Shaping a nanobody against a Pseudomonas DNA-binding protein

The starting design is a 123-residue nanobody set against the helices and one loop of a Pseudomonas DNA-binding protein, possibly a single domain of it. All structures and binding effects here are computed predictions, with no experimental measurements behind them.

Target: MSKKITYEELMGLIAEAAVNHQQAETQRNSLRRELNALYKTYFTAYGHPYPNEPRKRIDPEDERFSGVLRFTDAAFQRWLAARYLTTSTKRKMRTLIQRLERSL

Starting nanobody: DVQLVESGGGLVQPGGSLRLSCVASGFTVSKYVMGWVRQAPGKGLEWVSYISSSGITYYADSVEGRFAISRDNAKNTLYLQMNRLKPEDTAVYYCAKEYGDWLGDDSGEWQIAGQGTQVTVSS

Numbering is sequential along each chain, not an antibody scheme, and residues are the nanobody's unless labelled as the target's. V33, W47, Y50 and Y58 cover a helical face formed by target F76, L80, A81 and Y84, while S52 and S54 hydrogen-bond nearby. T28, K31 and Y32 meet the target loop at P60 and E61. In the long CDR3 loop, E98 pairs with target R83, and D106 with target R28 and R32. Each mutant is built from the best design so far, the incumbent, and compared with it.

1. The first mutant changes Y to R at position 32, V to I at 33 and S to Q at 52. The old residues touch target P60 and E61, F76 and L80, and Q77, respectively. Predicted binding is greatly reduced. No reliable pose emerges, so contacts cannot tell us why.

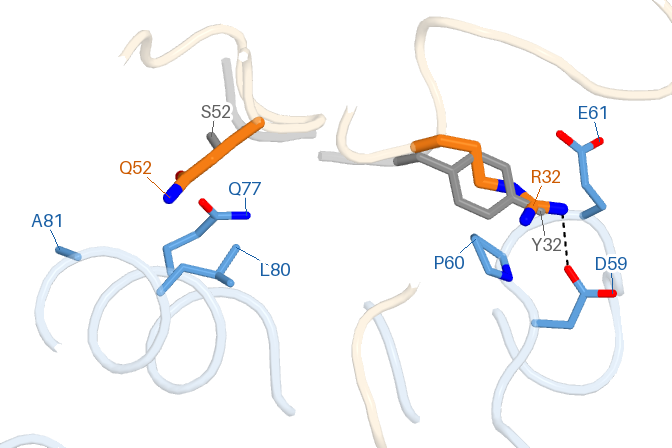
Y to R at 32 and S to Q at 52 near target P60, E61 and Q77, with old side chains gray, new ones orange and target residues blue. These views use one predicted model apiece and draw its polar contacts as dashes; the text goes by what most predictions agree on, which may be fewer bonds.

2. Next come T to Q at position 28, S to K at 52 and Y to I at 58. T28 and S52 hydrogen-bond to target E61 and Q77, and Y58 lies against target L80, A81 and Y84. The mutant is far inferior by the score, and its placement is too uncertain to interpret.

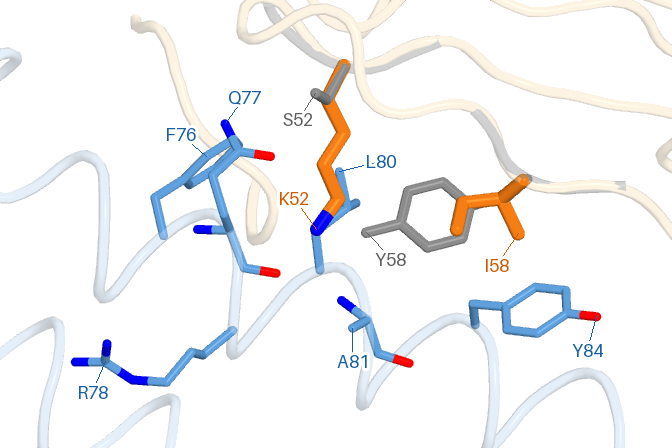
Y to I at 58 and S to K at 52, overlaid on the earlier pose near target Q77, L80 and Y84.

3. T to V at position 28 and E to D at 98 alter the partners of target E61 and R83. The pair is predicted to be harmless, though the incumbent stays. V28 keeps the backbone hydrogen bond and D98 the salt bridge, which probably explains the tolerance.

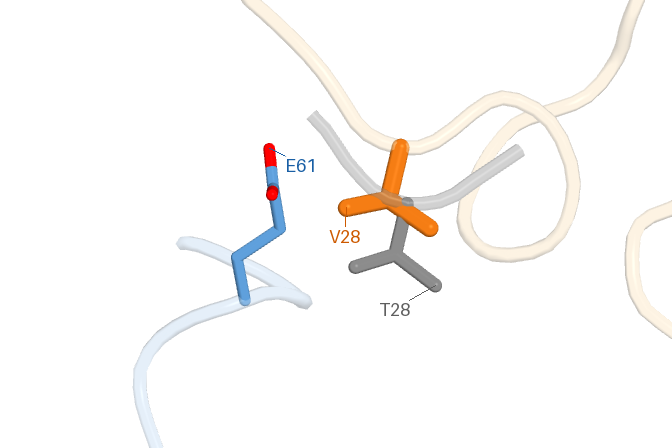
T to V at 28 beside target E61.

4. This mutant has W to A at position 102, G to S at 104 and E to D at 109. W102 rests on a broad patch including target Y39, F43 and I58, G104 grazes target R32, and E109 has no lasting partner. Predicted binding is essentially unchanged, and the substitutions are not kept. D109 and D101 both gain salt bridges to target R57, perhaps offsetting the lost tryptophan packing.

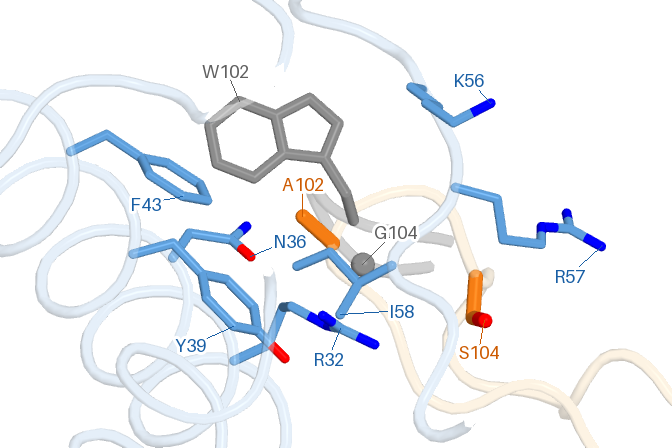
W to A at 102 and G to S at 104 near target R32, Y39 and I58.

5. K to A at position 31 accompanies Y to D at 58. K31 leans on target P60 and E61, and Y58 on target L80, A81 and Y84. The combination is predicted to be very harmful, and no dependable pose results. A charge on that hydrophobic face could be costly, but this is conjecture.

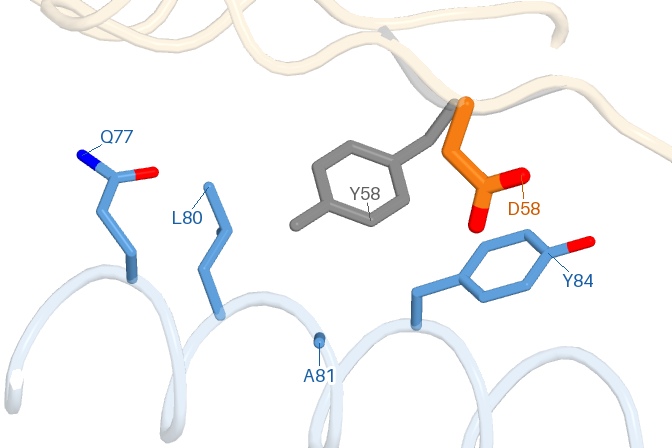
Y to D at 58, overlaid on the earlier pose near target L80, A81 and Y84.

6. Y to I at position 32 and L to T at 103 replace the ring against target P60 and E61 and the leucine against target R55. Predicted binding is sharply reduced. Without a trustworthy pose, the cause stays open.

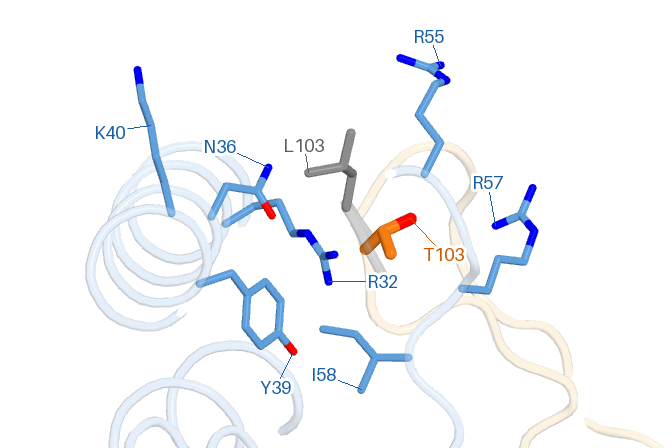
L to T at 103 near target Y39, R55 and R57.

7. Here S to N at position 53 joins L to K at 103. S53 only brushes target Q77, while L103 rests on target R55. The mutant is far superior by the score and becomes the incumbent. N53 hydrogen-bonds to target D73 and Q77, K103 to the backbone of target R55, and Y32 to target E61. The longer reach of asparagine plausibly helps, though neither substitution is tested alone.

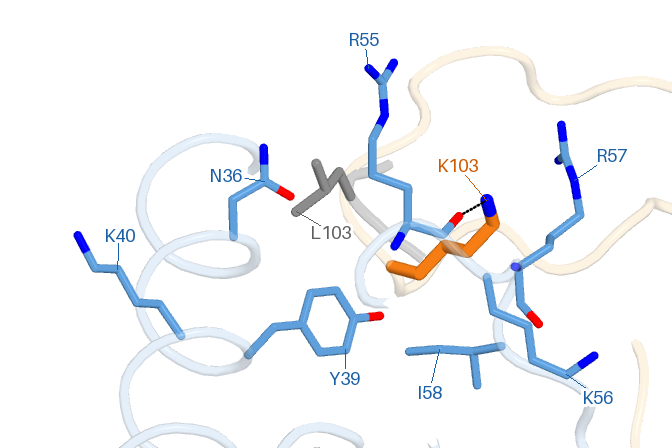
L to K at 103 near target R55, K56 and R57.

8. N to S at position 53 changes that partner of target D73 and Q77, and D to E at 101 lengthens a residue skimming target R32 and Y39. Together they are predicted to be strongly harmful. S53 bonds only to target Q77, and Y32 and S52 lose hydrogen bonds. This fits a useful role for N53, although E101 may share the blame.

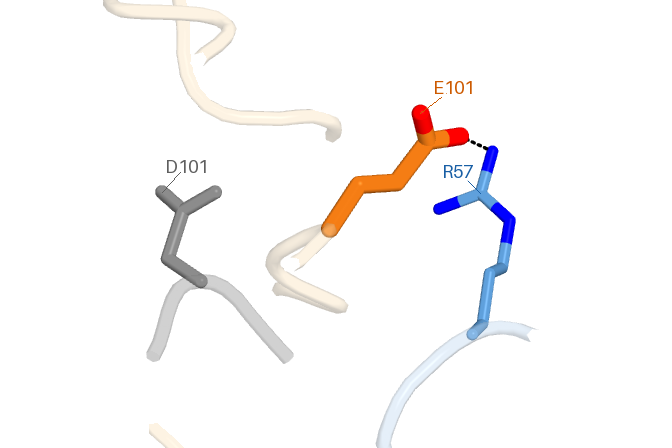
D to E at 101 beside target R57, with the old binder overlaid on the new pose.

9. The substitutions are F to I at position 27, S to R at 54 and W to Y at 102. F27 hardly reaches target E61, S54 bonds to target D73 and Q77, and W102 now sits on target Y39, I58, P60 and F76. Predicted binding is improved, and all three carry forward. R54 forms a salt bridge with target D73. Y102 contacts target Y39, I58, L69 and F76 and adds a backbone hydrogen bond to target R32. Charge pairing, a better ring fit or both may be responsible.

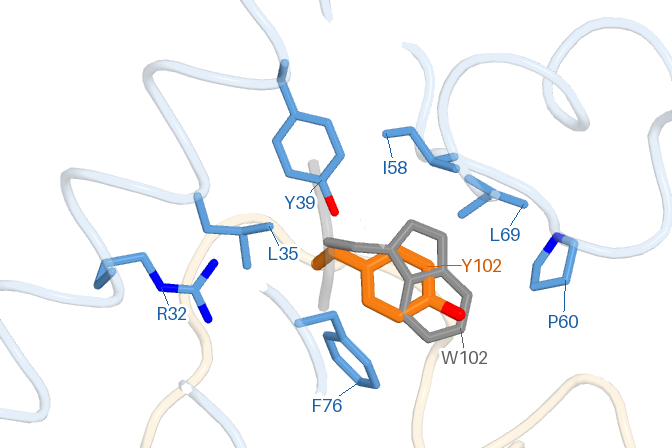
W to Y at 102 among target R32, Y39, I58, L69 and F76.

10. S to Q at position 52 and Y to W at 99 enlarge residues that touch target Q77 and R57, respectively. The result is far inferior by the score. W99 keeps its contact, but Q52 trades its hydrogen bond for packing against target L80, which Y50 and Y58 both lose. Glutamine may be crowding its neighbours.

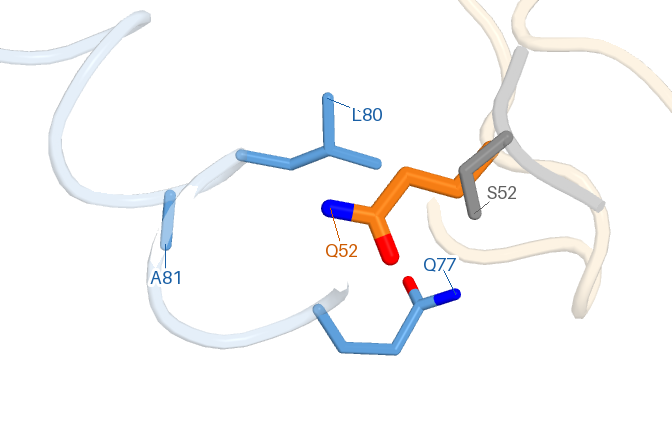
S to Q at 52 near target Q77, L80 and A81.

11. This mutant combines I to D at position 27, R to Y at 54 and E to W at 98. I27 grazes target E61, while R54 and E98 pair with target D73 and R83. Predicted binding is greatly reduced, with no credible pose. Removing the charges behind two salt bridges is a possible cause.

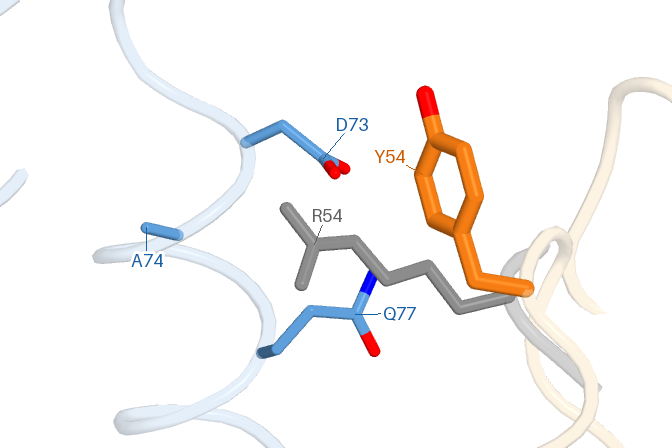
R to Y at 54, overlaid on the earlier pose near target D73, A74 and Q77.

12. Y to A at position 32 comes with G to Y at 100 and D to T at 105. Y32 holds target P60 and E61, while G100 lightly touches target I58 and P60, and D105 target R32 and W79. The set is predicted to be harmful. Y100 settles against target I58, P60, L69 and F76, but A32 loses contact and V33 leaves target L80. Those losses seem to outweigh the new packing.

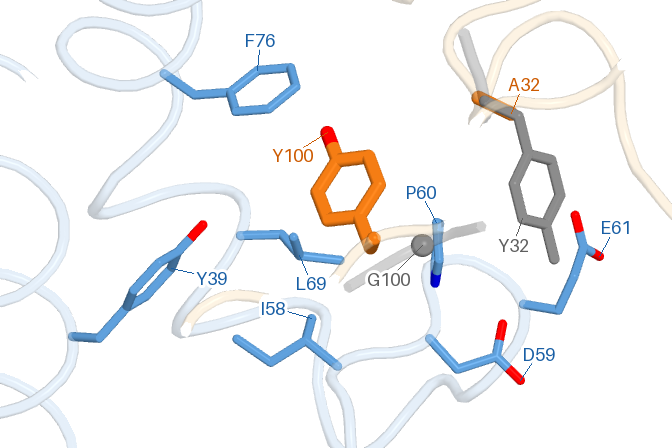
G to Y at 100 and Y to A at 32 near target I58, P60, E61 and F76.

13. Next are Y to I at position 58, G to T at 100 and E to Q at 109. Of the old residues, only Y58 makes substantial contact, with target L80, A81 and Y84. By the score, the mutant is far inferior. I58 reaches only target Y84, and N53 loses its bond to target D73, suggesting that isoleucine cannot stand in for the broad ring.

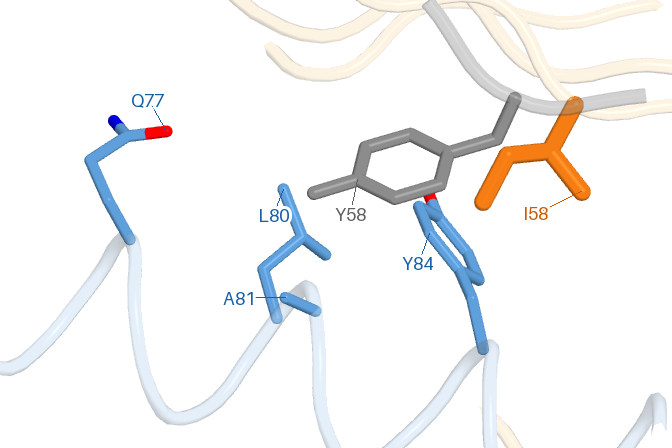
Y to I at 58 near target L80, A81 and Y84.

14. Three tyrosines change: Y to T at position 32, and Y to A at both 58 and 59. Y32 meets target P60 and E61, Y58 covers the patch around target L80, and Y59 has a backbone hydrogen bond to target Y84. Predicted binding is much reduced. T32 makes only glancing contact and neither alanine engages, probably loosening two parts of the interface at once.

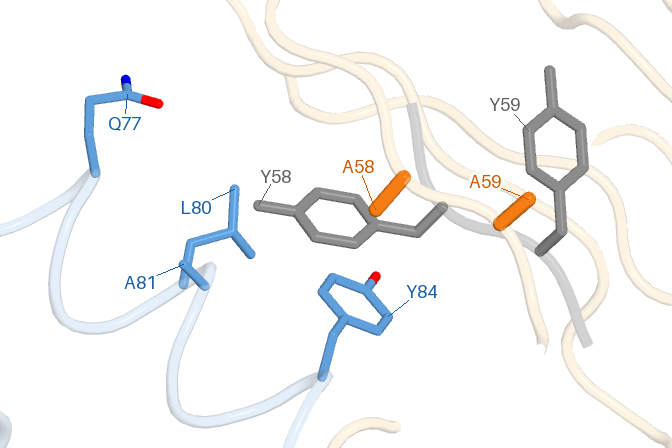
Y to A at 58 and 59 near target L80, A81 and Y84.

15. This mutant carries Y to D at position 58, Y to W at 99 and G to F at 100. Y58 lies on target L80, A81 and Y84, Y99 on target R57, and G100 close to target I58 and P60. The trio is predicted to be very harmful. Both new rings reach target F76 and its surroundings, but D58 scarcely meets target Y84 and D106 loses contacts. The added packing apparently cannot make up the difference.

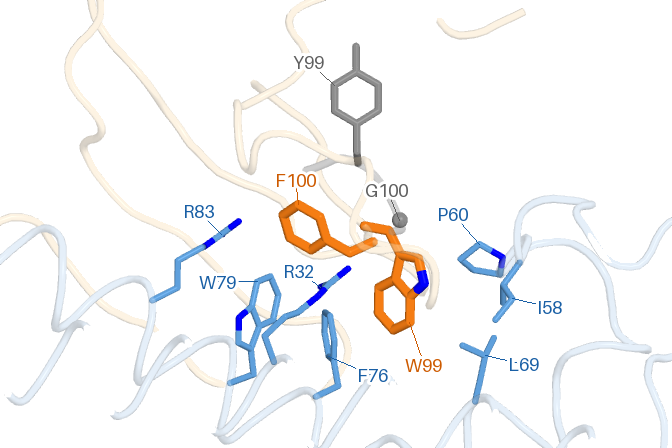
G to F at 100 and Y to W at 99 near target P60, F76 and W79, with the old binder overlaid on the new pose.

16. I to F at position 27, R to S at 54 and K to L at 103 restore starting residues. R54 pairs with target D73, while I27 skims target E61 and K103 now only brushes target R32, N36 and P54. The mutant is inferior by the score. S54 offers hydrogen bonds in place of the salt bridge, and Y99 leaves target R57. This supports a benefit from R54 without isolating it.

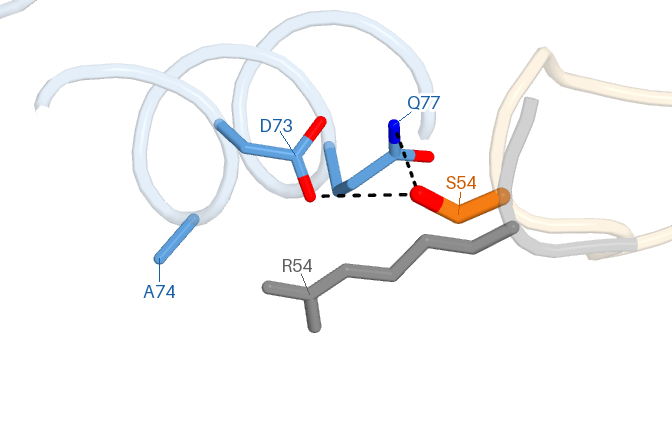
R to S at 54 near target D73, A74 and Q77.

17. G to Y at position 100 joins Y to T at 102 and D to Y at 106. G100 grazes target I58 and P60, Y102 covers target Y39, I58, L69 and F76, and D106 bonds to target R28 and W79. Predicted binding is improved, giving a new incumbent. Y100 takes over target I58, L69 and F76 and also covers target P60, while T102 rests on target R32. Y106 lies along target N29 and R32 and hydrogen-bonds to target R33. Handing the hydrophobic patch from one tyrosine to another while extending the interface may explain the gain.

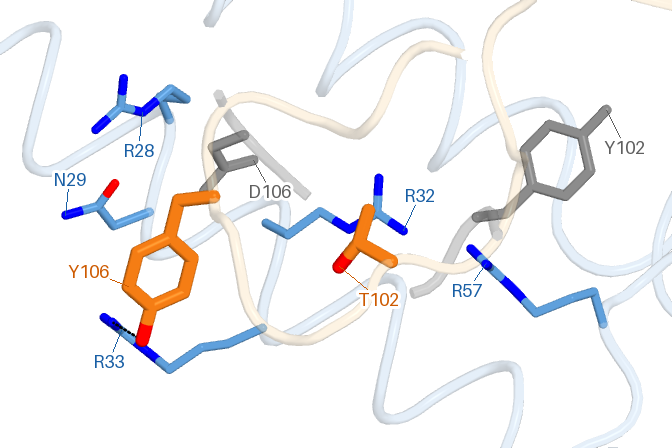
D to Y at 106 and Y to T at 102 near target N29, R32 and R33, with the old binder overlaid on the new pose.

That mutant is the overall best, far superior to the start by the score and with a confidently modelled interface. It carries I27, N53, R54, Y100, T102, K103 and Y106.

Final nanobody: DVQLVESGGGLVQPGGSLRLSCVASGITVSKYVMGWVRQAPGKGLEWVSYISNRGITYYADSVEGRFAISRDNAKNTLYLQMNRLKPEDTAVYYCAKEYYDTKGDYSGEWQIAGQGTQVTVSS

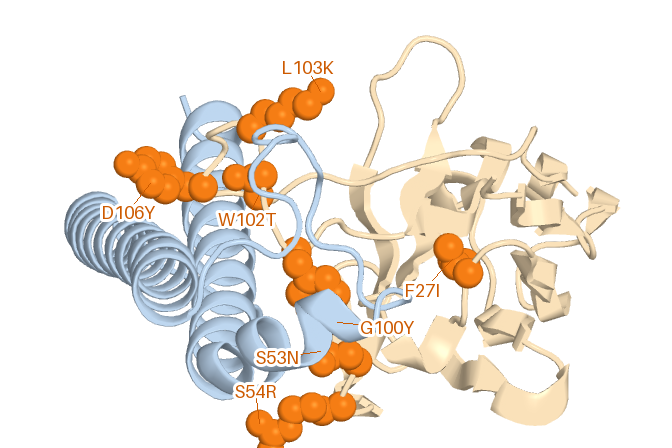
The final complex, with the target pale blue, the nanobody pale orange and side chains that differ from the start as orange spheres.

What does this target want? Substitutions always come in groups here, so lessons about single positions are inferences. The predictions favor tyrosine at 32 against target P60 and E61, and at 58 against target Y84, since every mutant replacing either fares worse. They also favor a ring on the hydrophobic patch of target I58, L69 and F76, supplied from position 100 or 102, although such packing does not rescue losses elsewhere.

Around these rings, the predictions favor matched polar groups: an amide at 53 and arginine at 54 for target D73 and Q77, an acid at 98 for target R83, and acids at 101 and 109 for target R57. Tyrosine at 106 appears to suit the helix around target R32. They disfavor long side chains at 52, and combinations that swap the salt-bridging residues at 54 and 98 for aromatics or put tryptophan at 99.